User: The target is the pilus assembly protein PilZ from Sphingobium indicum, possibly just one domain of it, and the binder is a 91-residue helical miniprotein.

Target sequence: MRHPAQFRTSTLKEPVMLVDLSSAGCRIETTGIHLAEGQRVVVRPQGFEGLCATVIWSDYGAAGLAFETPLYQPLVDHLCRLSNIAAEMTEIAA

Starting binder: SFSQASMLARHLAIFQAAVEKLFKKLDDEEAEELLRKMKEYGKEMIEAMRKMEEAESEEEKRRAEEEFEAFKDKYYSVASRLAEKLREAKS

Computed backbone of the complex, before any changes:
């Protein structure tokens, strides 16, 4: 899954790519931001409400996040599948 | 509230509005009917997820998950058919 998202901290807001979504967390791809382990952040996938998370690990270009409230697995499966269909329809219409 | 059923409802509404836009100028009666069915199935998905959130037992939760999966399958069958019609219109 690759889904556009907005990432926020107390001091910054930027676009990121959400990858590897699970019930417990996700991985984001960034443009080289350094984040502190344990830092609280918000990830808002396009079309979603903001998801509160904590930084588990960070590298230049990527970060692993843990959600404060785990998502139901059926919801995760739905979001991944619908994201793929939406992308396909957008490509067709272009 | 910040429930997962509410999150699902917002996500479905945004997706459905985007699909409506793609079909607005095609004047396709079958697509309009499919969109109405998709919205109906979406309502059932949301209600099933609300039942999962409110379940008091594992059995109640499992039955609600089965209901959710059934309406999810119908939702995606309609969404796939709409994508197919869009391909036909662009070819």
């Amino acid at each position: 899954m690759r889904h556009p998202a907005q990432f926020r901290t107390s001091t910054l807001k930027e676009p990121v790519m959400l990858v590897d979504l699970s019930s417990a967390g996700c991985r984001i791809e960034t443009t080289g931001i350094h984040l502190a382990e344990g830092q609280r952040v918000v990830v808002r996938p396009q079309g979603f409400e903001g998801l509160c998370a904590t930084v588990i690990w960070s590298d230049y270009g990527a970060a692993g996040l843990a959600f404060e409230t785990p998502l139901y697995q059926p919801l995760v499966d739905h979001l991944c599948r619908l994201s793929n269909i939406a992308a396909e329809m957008t490509e067709i219409a272009a | 509230s910040f429930s997962q059923a509410s999150m699902l409802a917002r996500h479905l509404a945004i997706f459905q509005a985007a699909v409506e836009k793609l079909f607005k100028k095609l004047d396709d009666e079958e697509a309009e009917e499919l969109l109405r069915k998709m919205k109906e199935y979406g309502k059932e998905m949301i209600e099933a997820m609300r039942k999962m959130e409110e379940a008091e037992s594992e059995e109640e939760k499992r039955r609600a998950e089965e209901e959710f999966e059934a309406f999810k399958d119908k939702y995606y069958s309609v969404a796939s058919r709409l994508a197919e019609k869009l391909r036909e219109a662009k070819s």

What is the site like?

Expert: It combines a helical stretch of the target, from Pro74 to Ala93, with loops around Phe48 and Tyr72. The binder meets it with three helices. Every structure and binding outcome here is computed, not measured.

User: I'll compare each binder mutant with the reference, the best design so far. Would you label p.Arg87Lys a gain, a loss or neutral?

Expert: Neutral in the prediction, so the reference stays. In helix 3, Arg87 forms a salt bridge with target Glu88 and rests against target Ile92. Lysine keeps only the Ile92 contact, which suggests this bridge contributes little.

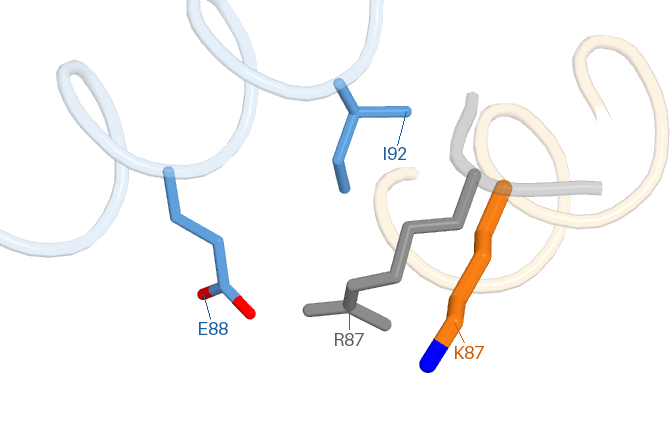
Close-up of p.Arg87Lys near target Glu88 and Ile92, with the old side chain gray, the new one orange and target residues blue. Throughout, dashed lines are the polar contacts of just the one model drawn; the text goes by what most predictions agree on, which may be fewer bonds.

User: Is p.Lys90Phe affinity-enhancing, affinity-reducing or neutral?

Expert: Affinity-enhancing as modelled, and it becomes the reference. At the end of helix 3, both side chains lie against target Ile92 and Ala93. Phenylalanine gives up lysine's hydrogen bond to the Ala93 backbone, but its ring probably suits these nonpolar neighbors better.

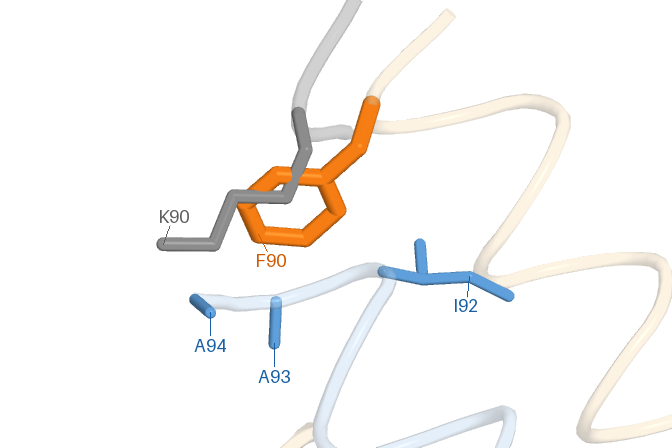
Close-up of p.Lys90Phe near target Ile92, Ala93 and Ala94.

User: Up, down or flat for p.Ile14Met, p.Ala83Lys and p.Lys85Arg together?

Expert: Predicted binding goes up, and all three are carried forward. In helix 3, Lys83 keeps alanine's contact with target Met89 and takes over the salt bridge to target Glu88 from binder Arg87. Position 85 has no lasting contact either way, and in helix 1, Met14 only grazes target Gly47, where isoleucine sat firmly. Lys83 is a plausible contributor, but its effect isn't isolated.

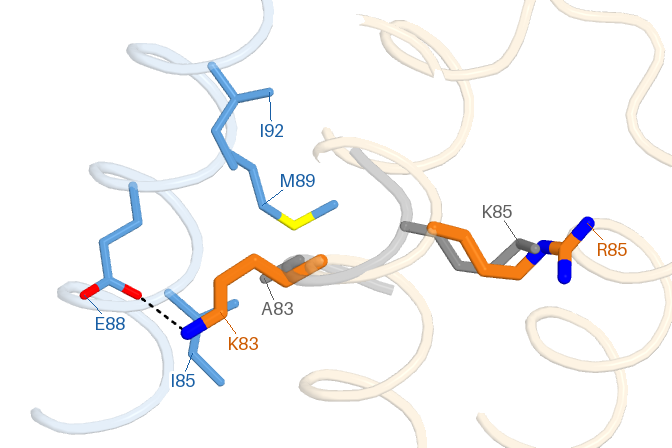
Close-up of p.Ala83Lys and p.Lys85Arg near target Ile85, Glu88, Met89 and Ile92.

User: What would you anticipate from p.Lys72Ala with p.Leu82Ile?

Expert: Essentially no predicted change, so neither is kept. Both are in helix 3. Alanine removes a positive charge close to target Arg81 but loses most of lysine's contact with target His78. Ile82 sits more firmly against target Met89 than leucine does, while binder Leu22 loses that contact. These trades may cancel.

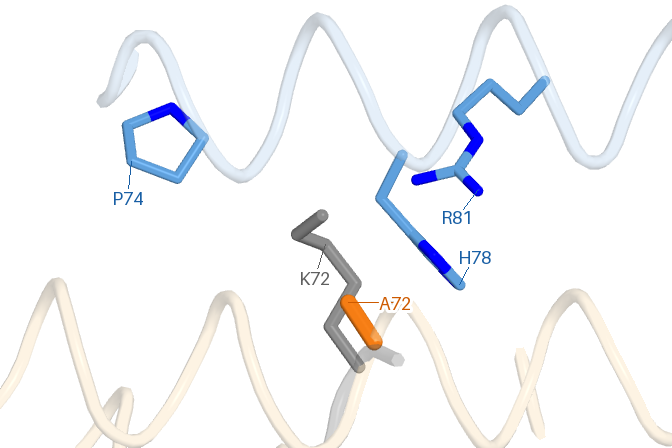
Close-up of p.Lys72Ala near target Pro74, His78 and Arg81.

User: Give me a call on p.Leu12Asn with p.Lys72Ala: keep, cut or indifferent?

Expert: Keep; computed binding improves, making this the reference. In helix 1, Leu12 only brushes target His78 and Leu82, whereas asparagine hydrogen-bonds to His78. Ala72 again removes the like charge, and now its backbone hydrogen-bonds to target Arg81. Since Ala72 brings no gain alongside Ile82, Asn12 or the pairing is the likelier cause.

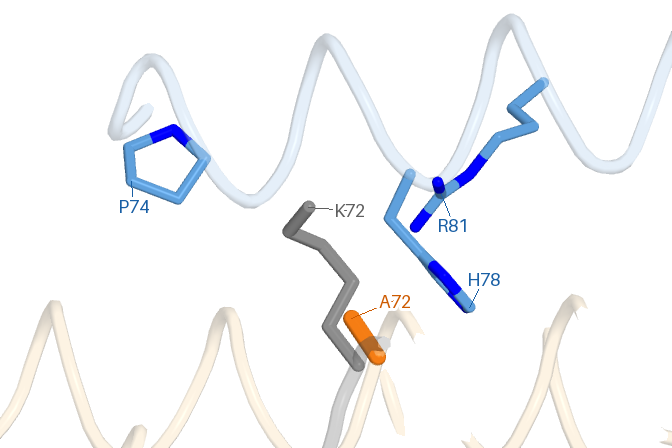
Close-up of p.Lys72Ala near target Pro74, His78 and Arg81.

User: Would p.Gln4Tyr, p.Tyr75Phe and p.Arg87Lys be a gain or a loss?

Expert: A predicted loss, so they are dropped. Early in helix 1, Gln4 hydrogen-bonds to the backbone of target Pro70 and Tyr72. Tyrosine still touches target Tyr72 and Leu75 but forfeits those bonds. In helix 3, Phe75 and Lys87 preserve their predecessors' contacts, so suspicion falls on losing the glutamine amide.

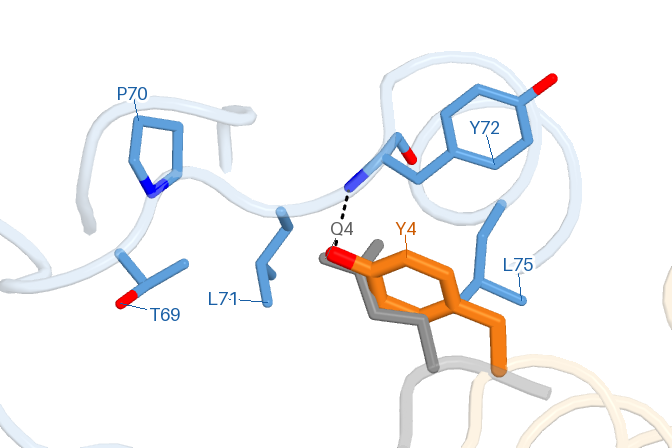
Close-up of p.Gln4Tyr near target Pro70, Leu71, Tyr72 and Leu75.

User: How would you label p.Ala18Met: gain, loss or neutral?

Expert: Neutral by prediction, and the reference stands. Ala18, in helix 1, has no lasting target contact, while the longer methionine reaches target Ala86. That extra touch apparently adds little.

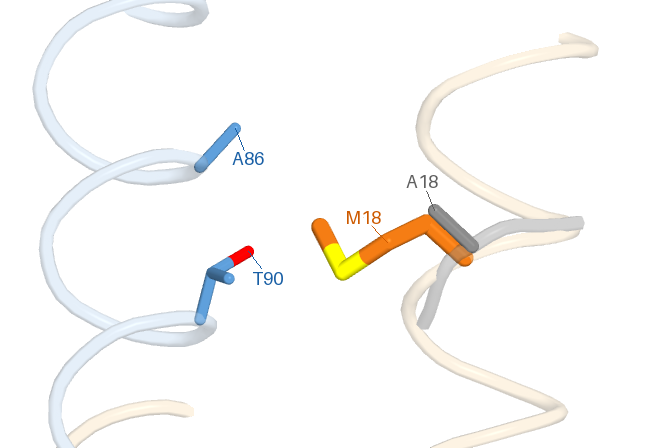
Close-up of p.Ala18Met near target Ala86 and Thr90.

User: Classify p.Met7Leu, p.Arg10Gln and p.Glu65Ala by their effect on affinity.

Expert: The combination is computed to be neutral and isn't adopted. In helix 1, Leu7 keeps methionine's contact with target Phe48 but not Leu51, and Gln10 trades a salt bridge with target Glu49 for a hydrogen bond to its backbone. In helix 3, Ala65 loses target Pro74, which binder Glu69 picks up, perhaps compensating.

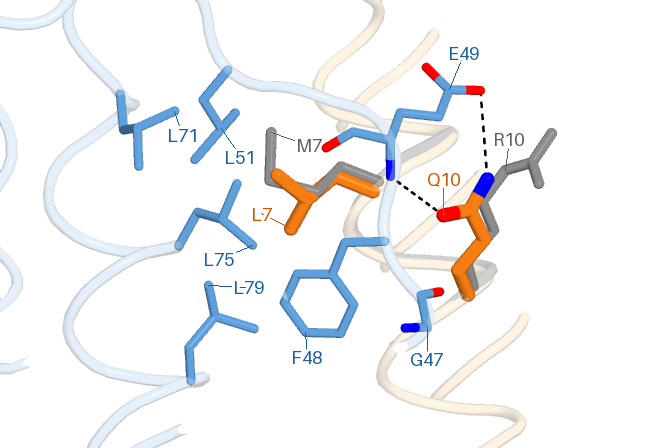
Close-up of p.Met7Leu and p.Arg10Gln near target Phe48, Glu49 and Leu51.

User: Does binding go up, down or stay flat with p.Ala18Met and p.Tyr75Met?

Expert: Flat in the models, leaving the reference in place. Met18 again reaches target Ala86. Binder Met75 lies against target His78 and Leu82 just as tyrosine does, so a flexible nonpolar chain seems able to replace the ring.

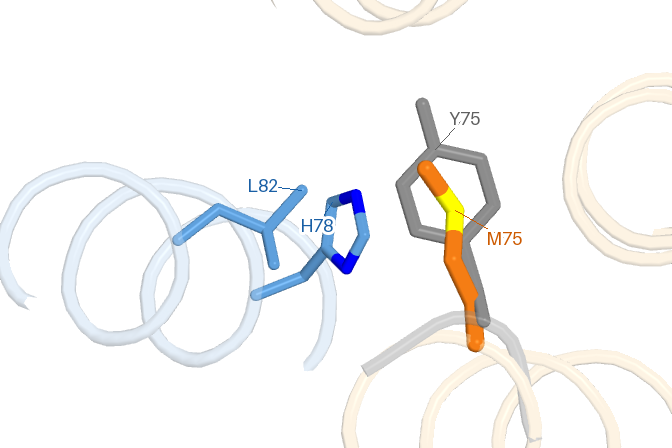
Close-up of p.Tyr75Met near target His78 and Leu82.

User: If you tried p.Asn12Phe with p.Arg87Asn, what would you expect?

Expert: A large predicted decline, so both are discarded. Phe12 touches target His78 but cannot reproduce asparagine's hydrogen bond, and the bond from binder Ala72 to target Arg81 disappears too. Asn87 retains arginine's contact with target Ile92. A bulky ring replacing a polar partner of His78 is the likelier problem, though the two effects aren't separated.

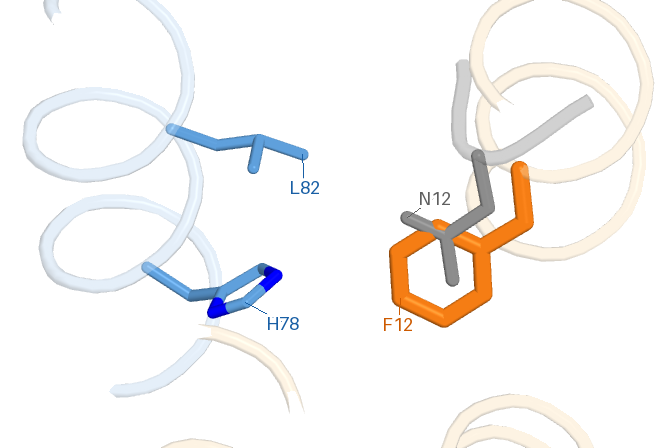
Close-up of p.Asn12Phe near target His78 and Leu82.

User: Keep, cut or indifferent on p.Gln4Lys, p.Tyr75Asn and p.Leu82Val?

Expert: Cut; modelled binding worsens. Lys4 loses glutamine's hydrogen bonds to the target backbone and only skims target Leu71. Asn75 keeps target His78 but loses target Leu82, while binder Val82, like leucine, hardly meets target Met89. Binder Asn12 also loses its bond to His78. The blame may be shared, but replacing Gln4 again accompanies a decline.

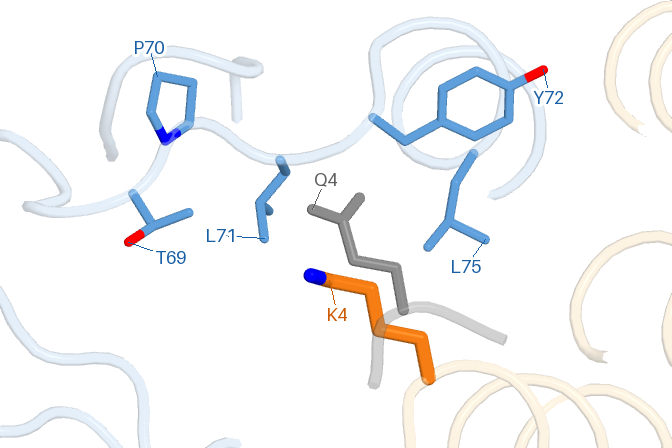
Close-up of p.Gln4Lys near target Pro70, Leu71, Tyr72 and Leu75.

User: Is p.Arg10Gln with p.Tyr75Met a gain or a loss?

Expert: Neither, according to the prediction, so the reference holds. Gln10 gives up the salt bridge to target Glu49 and only grazes that loop. Met75 keeps target His78 but this time loses target Leu82. Neither lost contact appears essential.

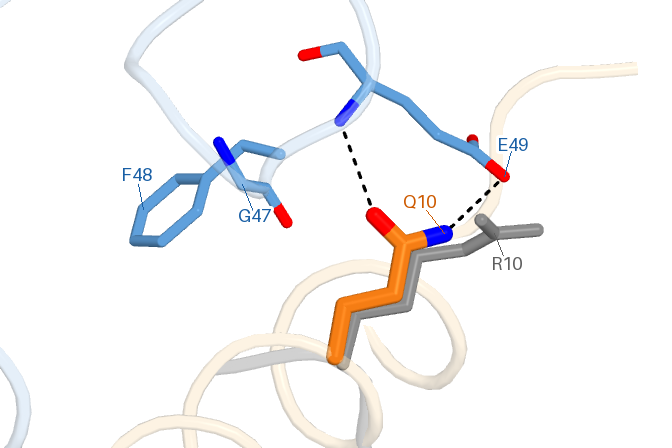
Close-up of p.Arg10Gln near target Gly47, Phe48 and Glu49.

User: Gain, loss or neutral for p.His11Ala with p.Leu22Met?

Expert: A large predicted gain, and this becomes the reference. Both lie in helix 1. His11 touches target Phe48 and Leu79, whereas alanine touches only Phe48. Met22 keeps leucine's contact with target Met89 and extends to target Thr90. Binder Arg10 now meets target Phe48 and hydrogen-bonds to the Gly47 backbone. Removing a bulky, polar ring from a nonpolar spot may let the helix settle better, but Met22 could contribute as well.

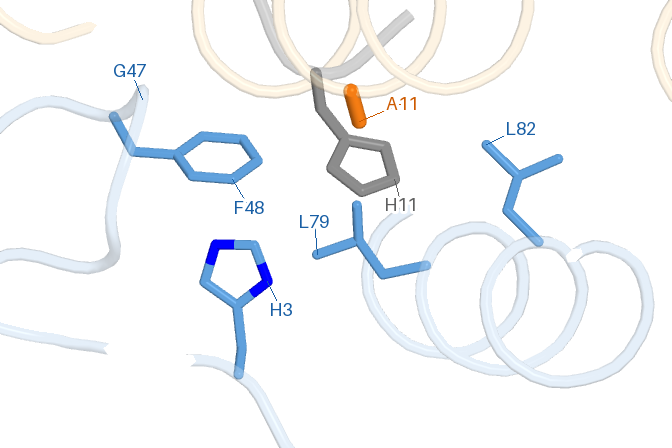
Close-up of p.His11Ala near target Gly47, Phe48, Leu79 and Leu82.

User: Does p.Ala11Leu with p.Arg87Leu enhance affinity, reduce it or leave it alone?

Expert: It is expected to reduce affinity and is set aside. Leu11 adds contacts with target Leu79 and Leu82 and a backbone hydrogen bond with target Gly47, yet binder Arg10 loses its hold on target Gly47 and Phe48. Leu87 meets target Ile92 as arginine does. With both histidine and leucine at position 11 faring worse than alanine, small size may matter, although each comparison includes a second substitution.

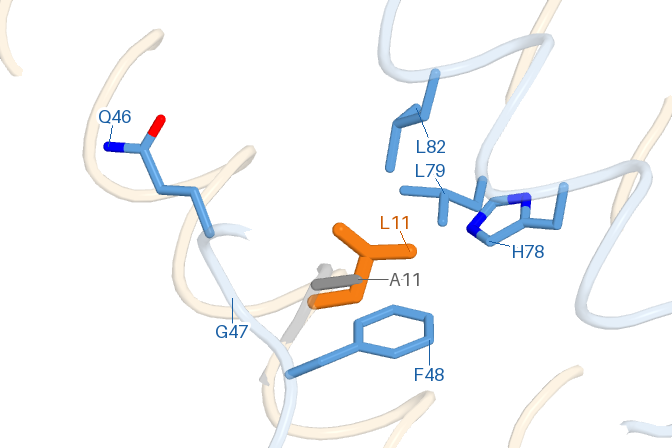
Close-up of p.Ala11Leu near target Gly47, Phe48, Leu79 and Leu82.

User: Up, down or flat for p.Ala79Gly?

Expert: Flat, as computed, and alanine stays. Glycine removes the methyl group through which helix 3 touches target Ile85 at this position, so that contact seems minor.

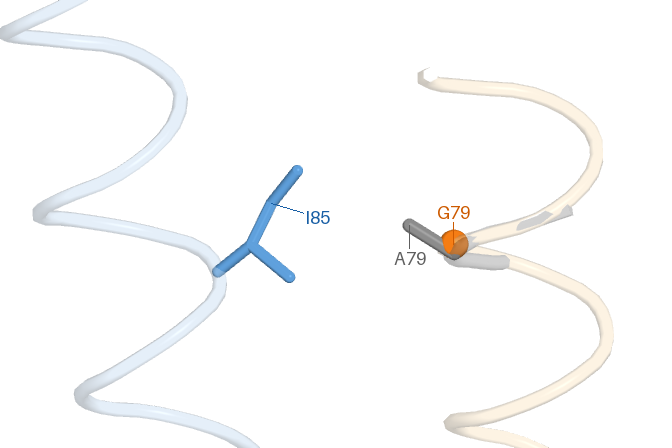
Close-up of p.Ala79Gly near target Ile85.

User: What do you anticipate for p.Ala18Met with p.Glu53Asp?

Expert: Essentially no change in predicted binding, so the reference remains. Met18 now reaches target Ala86 and Met89. In helix 2, Asp53 keeps glutamate's contact with target Tyr72 and adds a hydrogen bond to it. The contacts don't explain why these additions bring no benefit.

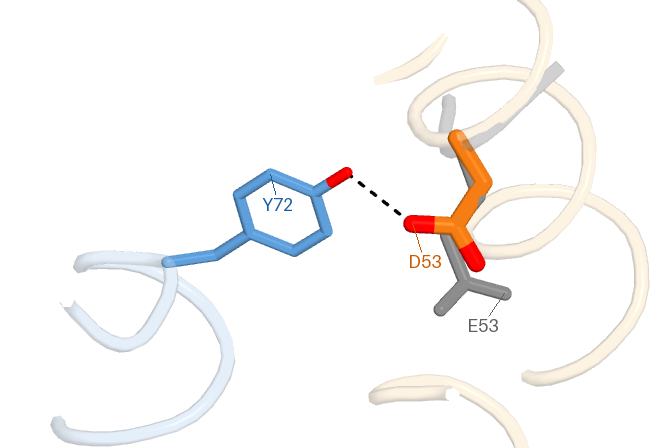
Close-up of p.Glu53Asp near target Tyr72.

User: What's your call on p.Met14Gly, p.Met45His and p.Met49Val?

Expert: Cut; predicted binding worsens sharply. Gly14 loses methionine's contact with target Phe48, and glycine may also loosen helix 1. In helix 2, His45 still meets target His78, but the shorter Val49 no longer reaches target Tyr72 or Leu75. Stripping nonpolar cover from separate patches probably hurts, though no single substitution can be blamed.

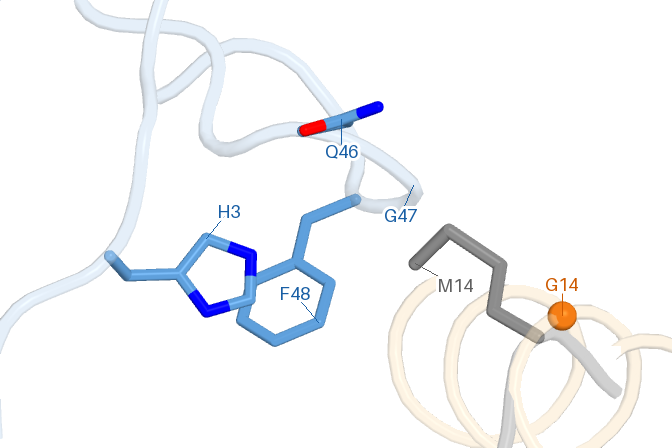
Close-up of p.Met14Gly near target Gln46, Gly47 and Phe48.

User: Would p.Leu8Ala, p.Arg10Gln and p.Tyr76Met be a gain or a loss?

Expert: Neither in the models, and none is carried forward. In helix 1, Ala8 loses most of leucine's contact with target Leu75 and His78, and Gln10 keeps only target Phe48. In helix 3, Met76 gives up tyrosine's hydrogen bond to target His78, stays against target Arg81 and adds target Leu82 and Ile85. The new nonpolar contacts may offset the losses.

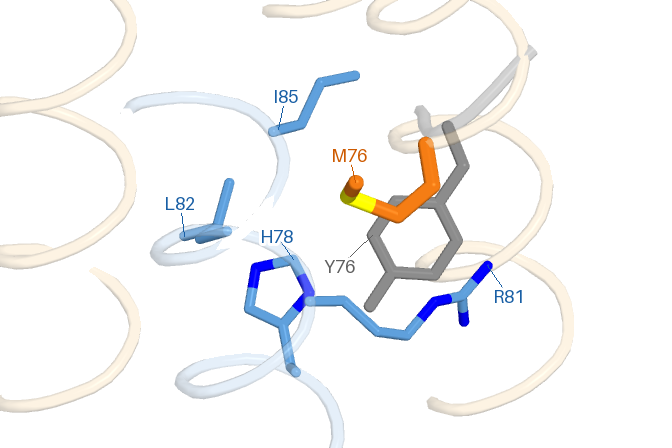
Close-up of p.Tyr76Met near target His78, Arg81, Leu82 and Ile85.

User: And how would you label p.Arg10Gln on its own?

Expert: Neutral in the prediction, so arginine stays. Glutamine keeps the contact with target Phe48 but loses the salt bridge to target Glu49 and the hydrogen bond to the Gly47 backbone. Both look dispensable, so Arg10's bond to Gly47 may be a sign of how the helix sits more than a source of strength.

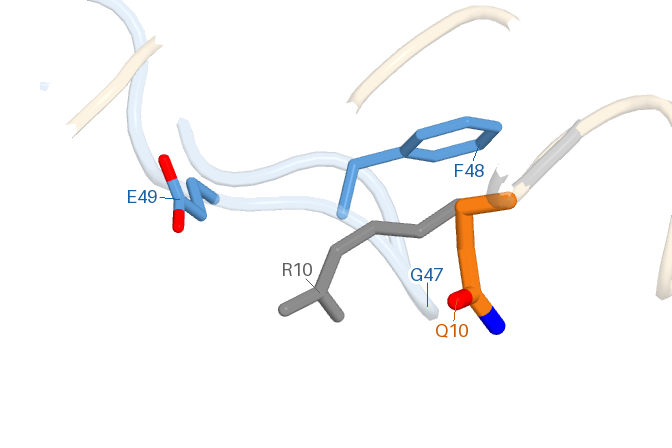
Close-up of p.Arg10Gln near target Gly47, Phe48 and Glu49.

User: Which design is best overall?

Expert: The one carrying p.His11Ala, p.Leu12Asn, p.Ile14Met, p.Leu22Met, p.Lys72Ala, p.Ala83Lys, p.Lys85Arg and p.Lys90Phe. It is predicted to bind far better than the start, with a confidently modelled interface.

Final binder: SFSQASMLARANAMFQAAVEKMFKKLDDEEAEELLRKMKEYGKEMIEAMRKMEEAESEEEKRRAEEEFEAFADKYYSVASRLKERLREAFS

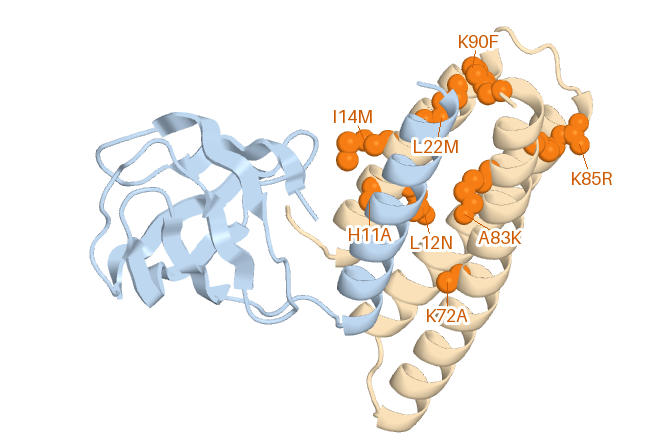
The whole final complex, with the target pale blue, the binder pale orange and side chains that differ from the start shown as orange spheres.

User: So what does this target want from a binder?

Expert: The predictions favor broad nonpolar cover with a few well-placed polar groups. Binder Met14 covers target Phe48, Met49 covers target Tyr72 and Leu75, and Phe15, Met22 and Phe90 follow the target's helical stretch from Leu82 to Ala93. Of these, only phenylalanine at 90 is shown to help on its own.

The favored polar groups are amides: binder Gln4 for the backbone of target Pro70 and Tyr72, and binder Asn12 for target His78. The models also favor a small side chain at binder position 11 against target Phe48, and the best design has alanine at 72 near target Arg81 and lysine at 83 facing target Glu88. These preferences are inferred from combined substitutions.

The salt bridges from binder positions 10 and 87 appear optional, and extra bulk at 18 brings no predicted benefit. The predictions argue against replacing Gln4, putting bulky side chains at 11 or 12, and shortening the methionines at 14 and 49 together.